Designing a minibinder against FliJ

The target is the flagellar export protein FliJ from Paracoccaceae, possibly just one domain of it: MDKQLVALRNLTGLVLDAERMKLQQIIKAEQDLAKQVAELDRESNKRAAQLLAKGGMDTALLAGADLRWQNWVQQQKRSLNTRRSAILAKQEEQRLKAQKAFGQAEAVARLLEKSAEEARLKSGRA

The starting design is a 64-residue minibinder: MSLLEILKVVKEIAEDAIEQAKSMIDEAAEGGDDDDAEEGEEILAELEDLKSDVIEAIREQEAA

The site brings together two helical stretches of FliJ. One supplies Q4, A7, L8, L11 and T12, and the other runs from K100 and Q104 past L111 to K114 and E118. Leucines make the middle greasy, while polar and charged residues line the edges. The binder lays two helices across this surface. All structures and binding outcomes here are computed, not measured, and may be mistaken.

Each mutant is built on the current lead, which at first is the starting design. Edits always refer to the binder.

Problem: Binder I13, in helix 1, rests against target Q4 and L8. How does predicted binding shift, if at all, with I13Y?

Solution: It shifts upward, and this mutant becomes the current lead. Y13 lies against target Q4 and A7, and its broad ring probably covers this patch more fully. The gain comes even though binder V10 loosens from target L11, and binder D16 from target M1.

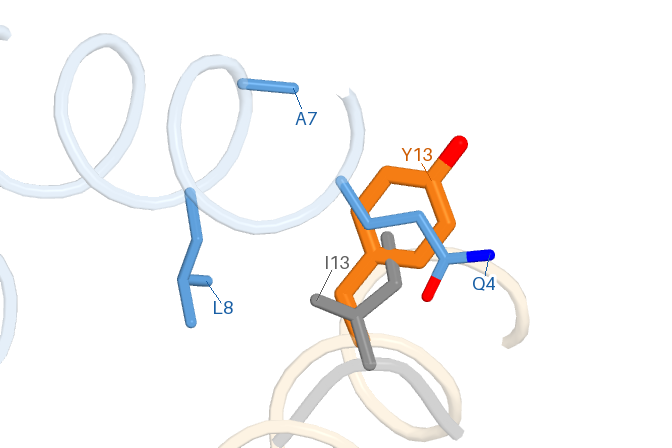
I13Y beside target Q4, A7 and L8, with the old side chain gray, the new one orange and target residues blue. These views use one predicted model apiece and draw its polar contacts as dashes; only those that persist from model to model count as bonds in the text.

Problem: Binder V10 grazes target L8 and L11, while D49 and D53 in helix 2 each form a salt bridge with target K100 and a hydrogen bond to Q104. How would V10Y+D49S+D53S fare?

Solution: Likely better, and it becomes the current lead. Y10 settles against target A7 and L11. Both serines hydrogen bond to target Q104, S49 also through a backbone bond, and S53 reaches K100. Elsewhere, binder Y13, D16 and Q20 pick up target L8, Q4 and M1 respectively, while binder D36, I43 and L50 lose K114, A107 and L8. Wider aromatic coverage and compact hydrogen bonds may both help, but their shares cannot be separated.

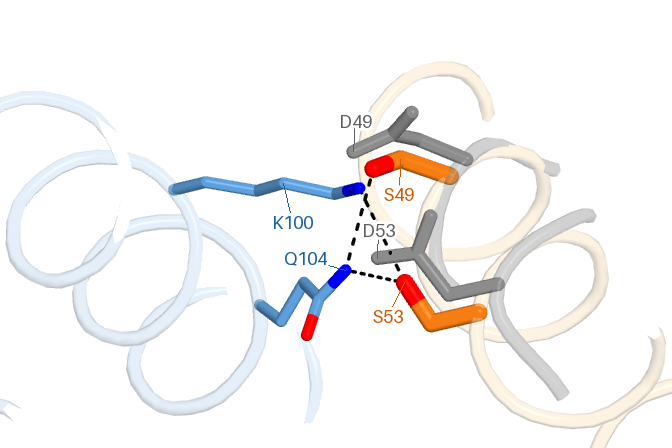
D49S+D53S with target K100 and Q104.

Problem: Binder L50 sits against target T12 and Q104. If L50K were the only difference, would predicted binding stay the same?

Solution: No, it would fall sharply, with no reliable bound arrangement, so the current lead stays. Lysine probably puts a charge in a sheltered spot suited to a hydrocarbon side chain.

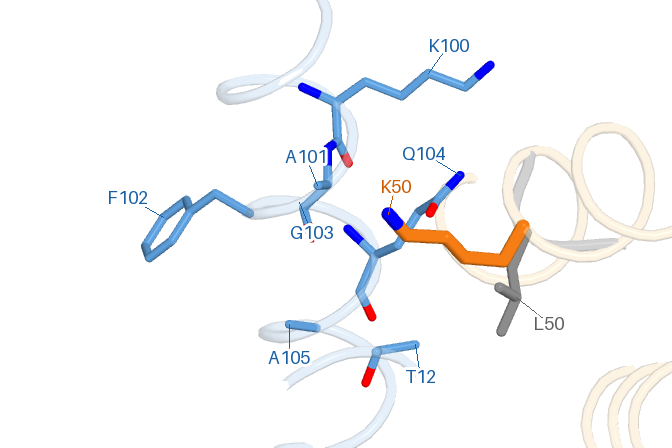
L50K overlaid on the earlier pose, near target T12, K100 and Q104.

Problem: Binder Q61, near the end of helix 2, has no lasting contact with FliJ. Does Q61E move predicted binding?

Solution: It moves upward, and the edit joins the current lead. E61 makes no lasting contact either, so the contacts do not explain the gain.

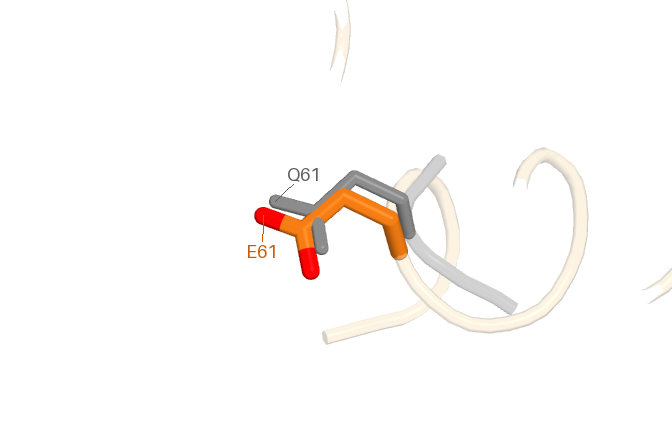
Q61E, with no target residue close enough to draw.

Problem: Binder G31, in helix 1, also lacks a regular partner on the target. How would G31A compare with the current lead?

Solution: Likely on par, and the edit is not kept. Alanine generally suits helices better than glycine, but A31 adds nothing to the interface.

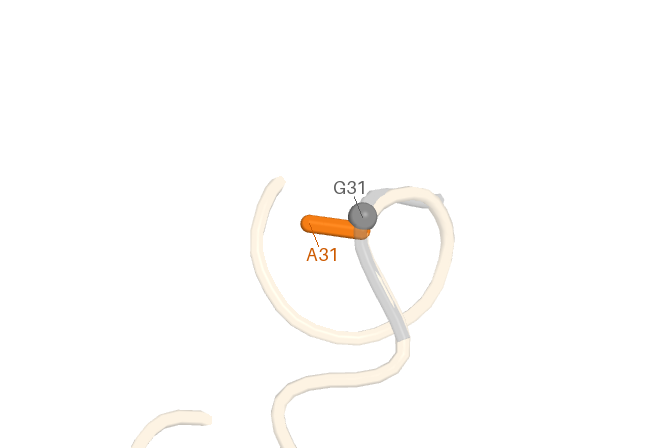
G31A, with no target residue in drawing range.

Problem: Binder A14 brushes target L8, and binder A17 brushes L5, L8 and L111. Would predicted binding hold steady with A14Y+A17V?

Solution: No, it would drop steeply, and the mutant is set aside without a dependable pose. These alanines face the target's leucines, where one or both larger side chains may not fit.

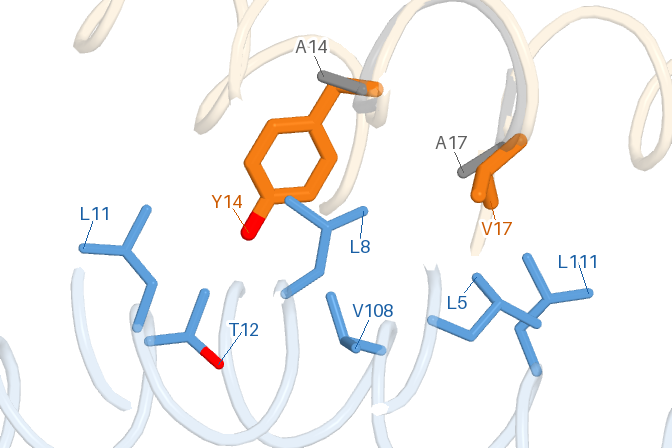
A14Y+A17V placed on the earlier pose, among target L5, L8, L11 and L111.

Problem: Binder Y13 covers target Q4, A7 and L8, while binder E39 leans on target K114 and pairs with its charge. What does Y13K+E39V do to predicted binding?

Solution: It falls a long way, leaving the current lead in place. The binder's position becomes uncertain. Losing the aromatic surface, the salt bridge or both could be responsible.

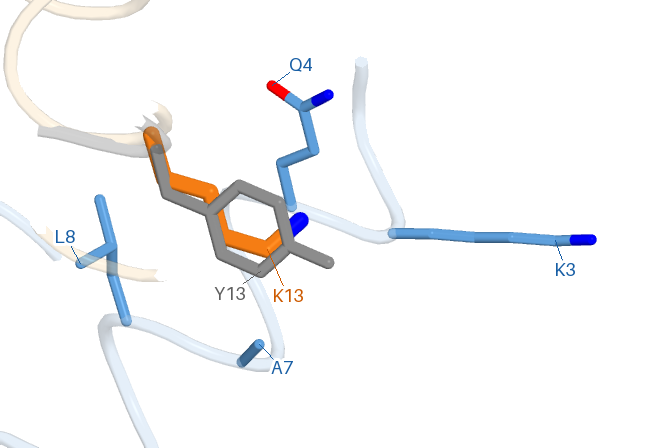
Y13K overlaid on the earlier pose, beside target K3, Q4, A7 and L8.

Problem: Binder L47 only skims target V108 and L111. Were the binder to carry L47I, how would it fare?

Solution: Likely about the same, so L47 stays. I47 does nestle against target L111, but trading between similarly sized greasy side chains seems to matter little here.

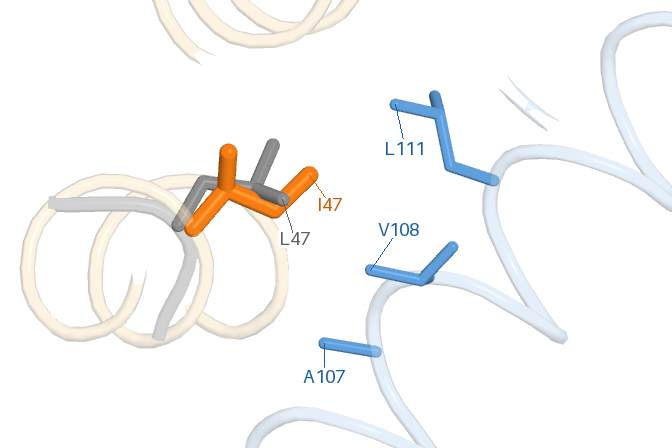
L47I with target A107, V108 and L111.

Problem: Binder Q20 lies against target L111 and hydrogen bonds to S115, while binder S53 bonds to target K100 and Q104. Would Q20M+S53E leave predicted binding unchanged?

Solution: No, it would decrease greatly, with no convincing pose, and neither edit is kept. Methionine gives up glutamine's hydrogen-bonding amide, and glutamate may be too long for a spot that accepts serine or aspartate. Either could account for the loss.

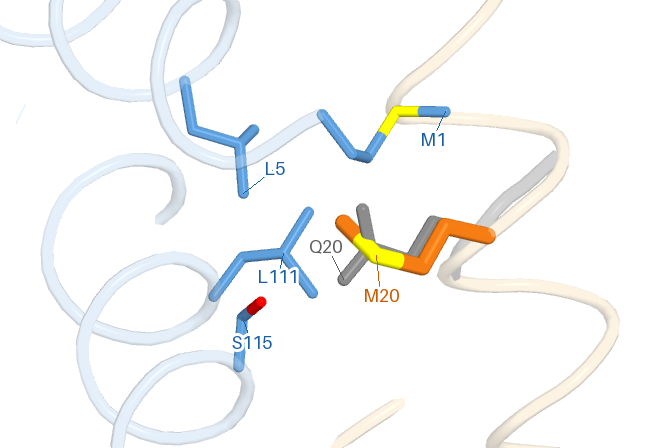
Q20M placed on the earlier pose, near target M1, L5, L111 and S115.

Problem: Binder E46 lies over target G103 and A107. Which way, if any, does predicted binding move with E46R?

Solution: Far downward, so the current lead stands. The mutant cannot be placed reliably. Arginine may fit this close approach poorly, and its charge may be unwelcome on a target helix bearing K100 and R110.

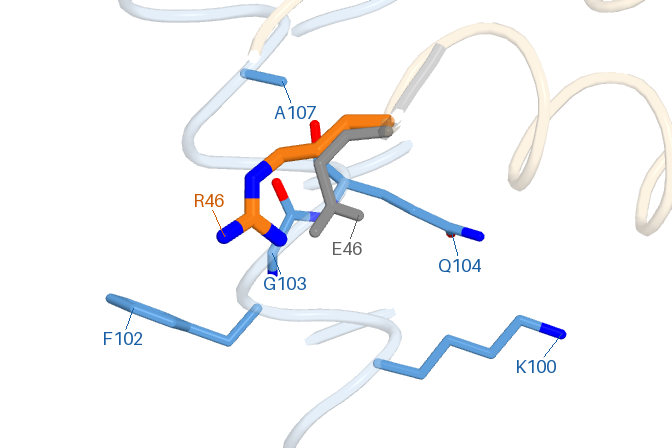
E46R overlaid on the earlier pose, by target K100, G103, Q104 and A107.

Problem: Binder I43 presses against target R110 and K114, and binder L50 against T12 and Q104. How would I43L+L50K do relative to the current lead?

Solution: Likely far worse, with no trustworthy pose, and it is dropped. L50K caused a similar loss alone, making it the probable culprit and leaving the effect of I43L unknown.

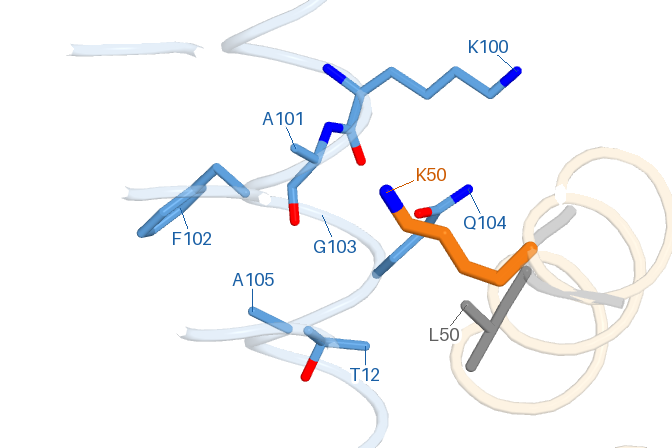
L50K from this mutant on the earlier pose, with target T12, K100 and Q104.

Problem: Binder E46 covers target G103 and A107, and binder S49 hydrogen bonds to target Q104. With E46D+S49E, would predicted binding remain the same?

Solution: No, it would decline heavily, and the current lead stays. No clear bound arrangement emerges. Aspartate keeps the charge at 46 but may be too short to pack, while glutamate at 49 may disturb the bonds to target Q104. Neither edit is tested alone.

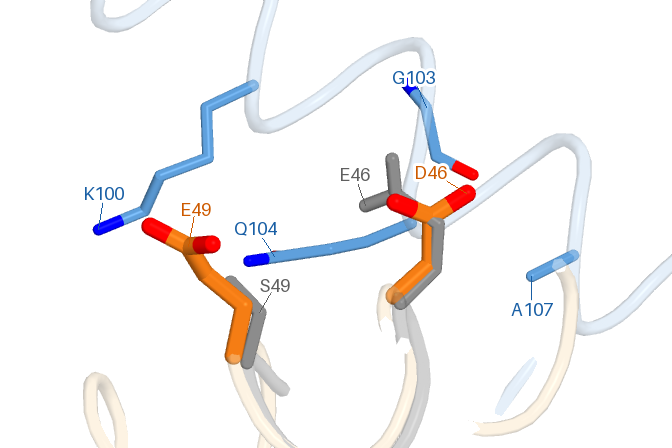
E46D+S49E with target K100, G103, Q104 and A107.

Problem: Binder Q20 meets target L111 and S115, whereas binder G40 has no consistent partner. How does predicted binding respond to Q20K+G40D?

Solution: It rises, and this mutant becomes the current lead. K20 trades the old contacts for a salt bridge with target E118, and D40 forms one with target K114. Matching charges along this edge plausibly explains the gain, though the credit belongs to the pair.

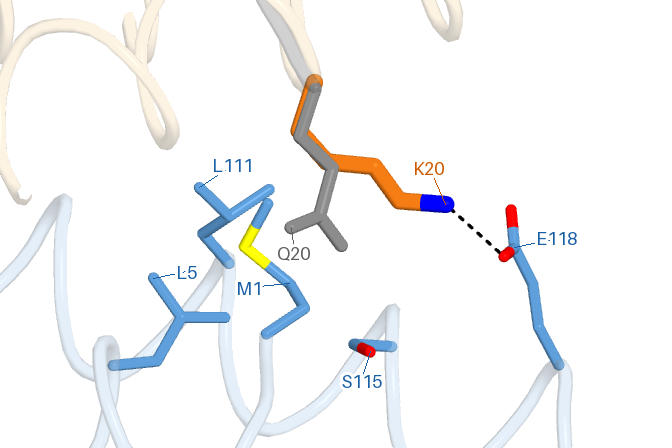
Q20K with target L111, S115 and E118.

Problem: Neither K22 nor G31 in the binder's first helix keeps contact with FliJ. How would K22E+G31A fare?

Solution: Likely level with the current lead, which is retained. Neither new residue engages the target, which may be why even a charge reversal makes little difference.

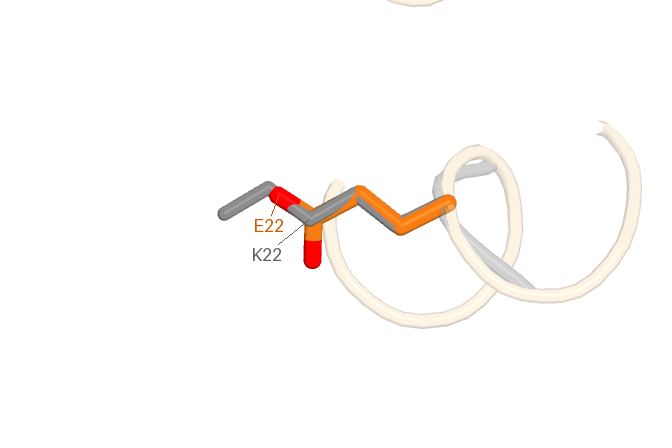
K22E, with no target residue near enough to show.

Problem: Binder A17 lightly touches target L5, L8 and L111. If A17N were the only change, would predicted binding be the same?

Solution: No, it would be much weaker, with no reliable pose, so A17 stays. Asparagine is larger and polar, and leucine side chains offer it no hydrogen bonds. Together with A14Y+A17V, this suggests a tight, greasy space.

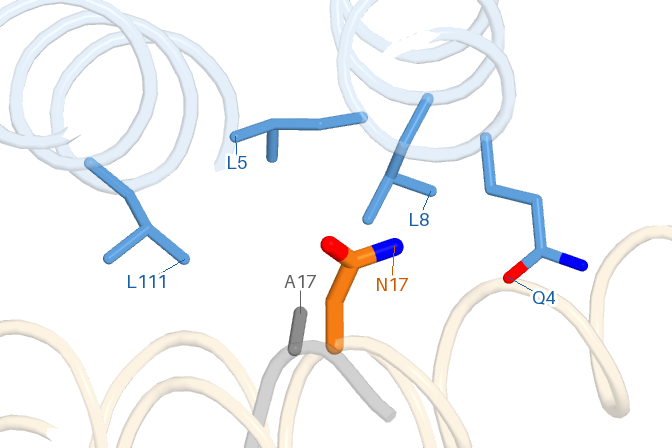
A17N overlaid on the earlier pose, among target Q4, L5, L8 and L111.

Problem: Binder I6 has no stable target contact, binder D16 hydrogen bonds to target Q4, and binder D36 grazes target K114. How does predicted binding shift with I6K+D16N+D36E?

Solution: It hardly shifts, and the edits are not carried forward. K6 stays off the interface, N16 preserves the bond to target Q4, and E36 gains a salt bridge with K114. That target lysine already pairs with binder E39 and D40, so another acid may add little.

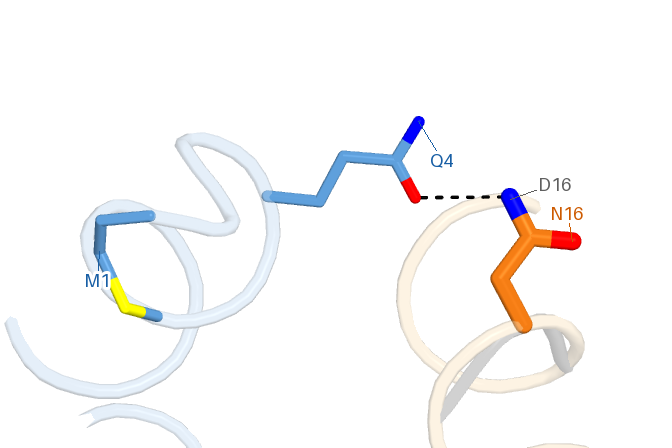
D16N beside target M1 and Q4.

The best design overall carries V10Y+I13Y+Q20K+G40D+D49S+D53S+Q61E. It has a confidently modelled interface and is predicted to bind far better than the start.

Its sequence is: MSLLEILKVYKEYAEDAIEKAKSMIDEAAEGGDDDDAEEDEEILAELESLKSSVIEAIREEEAA

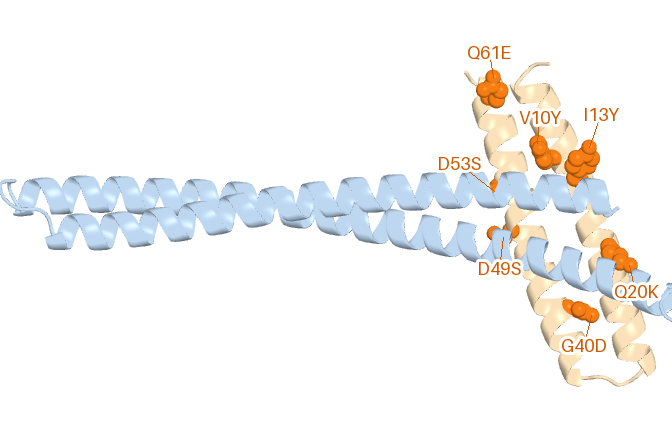
The final complex, with FliJ pale blue, the binder pale orange and side chains that differ from the start as orange spheres.

The predictions favor a binder with a snug, greasy center and well-matched polar edges. On helix 1, that means tyrosines at 10 and 13 over the target's Q4, A7, L8 and L11, small alanines at 14 and 17, and an aspartate or asparagine at 16 for target Q4. Binder M24 rests on target L111 and K114, though it is never varied.

On helix 2, they favor hydrophobic I43 and L50, glutamate at 46 over target G103 and A107, and serines at 49 and 53 bonding to target Q104. At the charged edge, binder K20 answers target E118, while binder E39 and D40 meet the target's R110 and K114 patch. Binder E61 is also favored, for no evident structural reason.

The clearest things to avoid are lysine at 50, arginine at 46 and asparagine at 17. Paired edits also counsel against adding bulk at 14 and 17, or giving up the ring at 13 along with the acid at 39.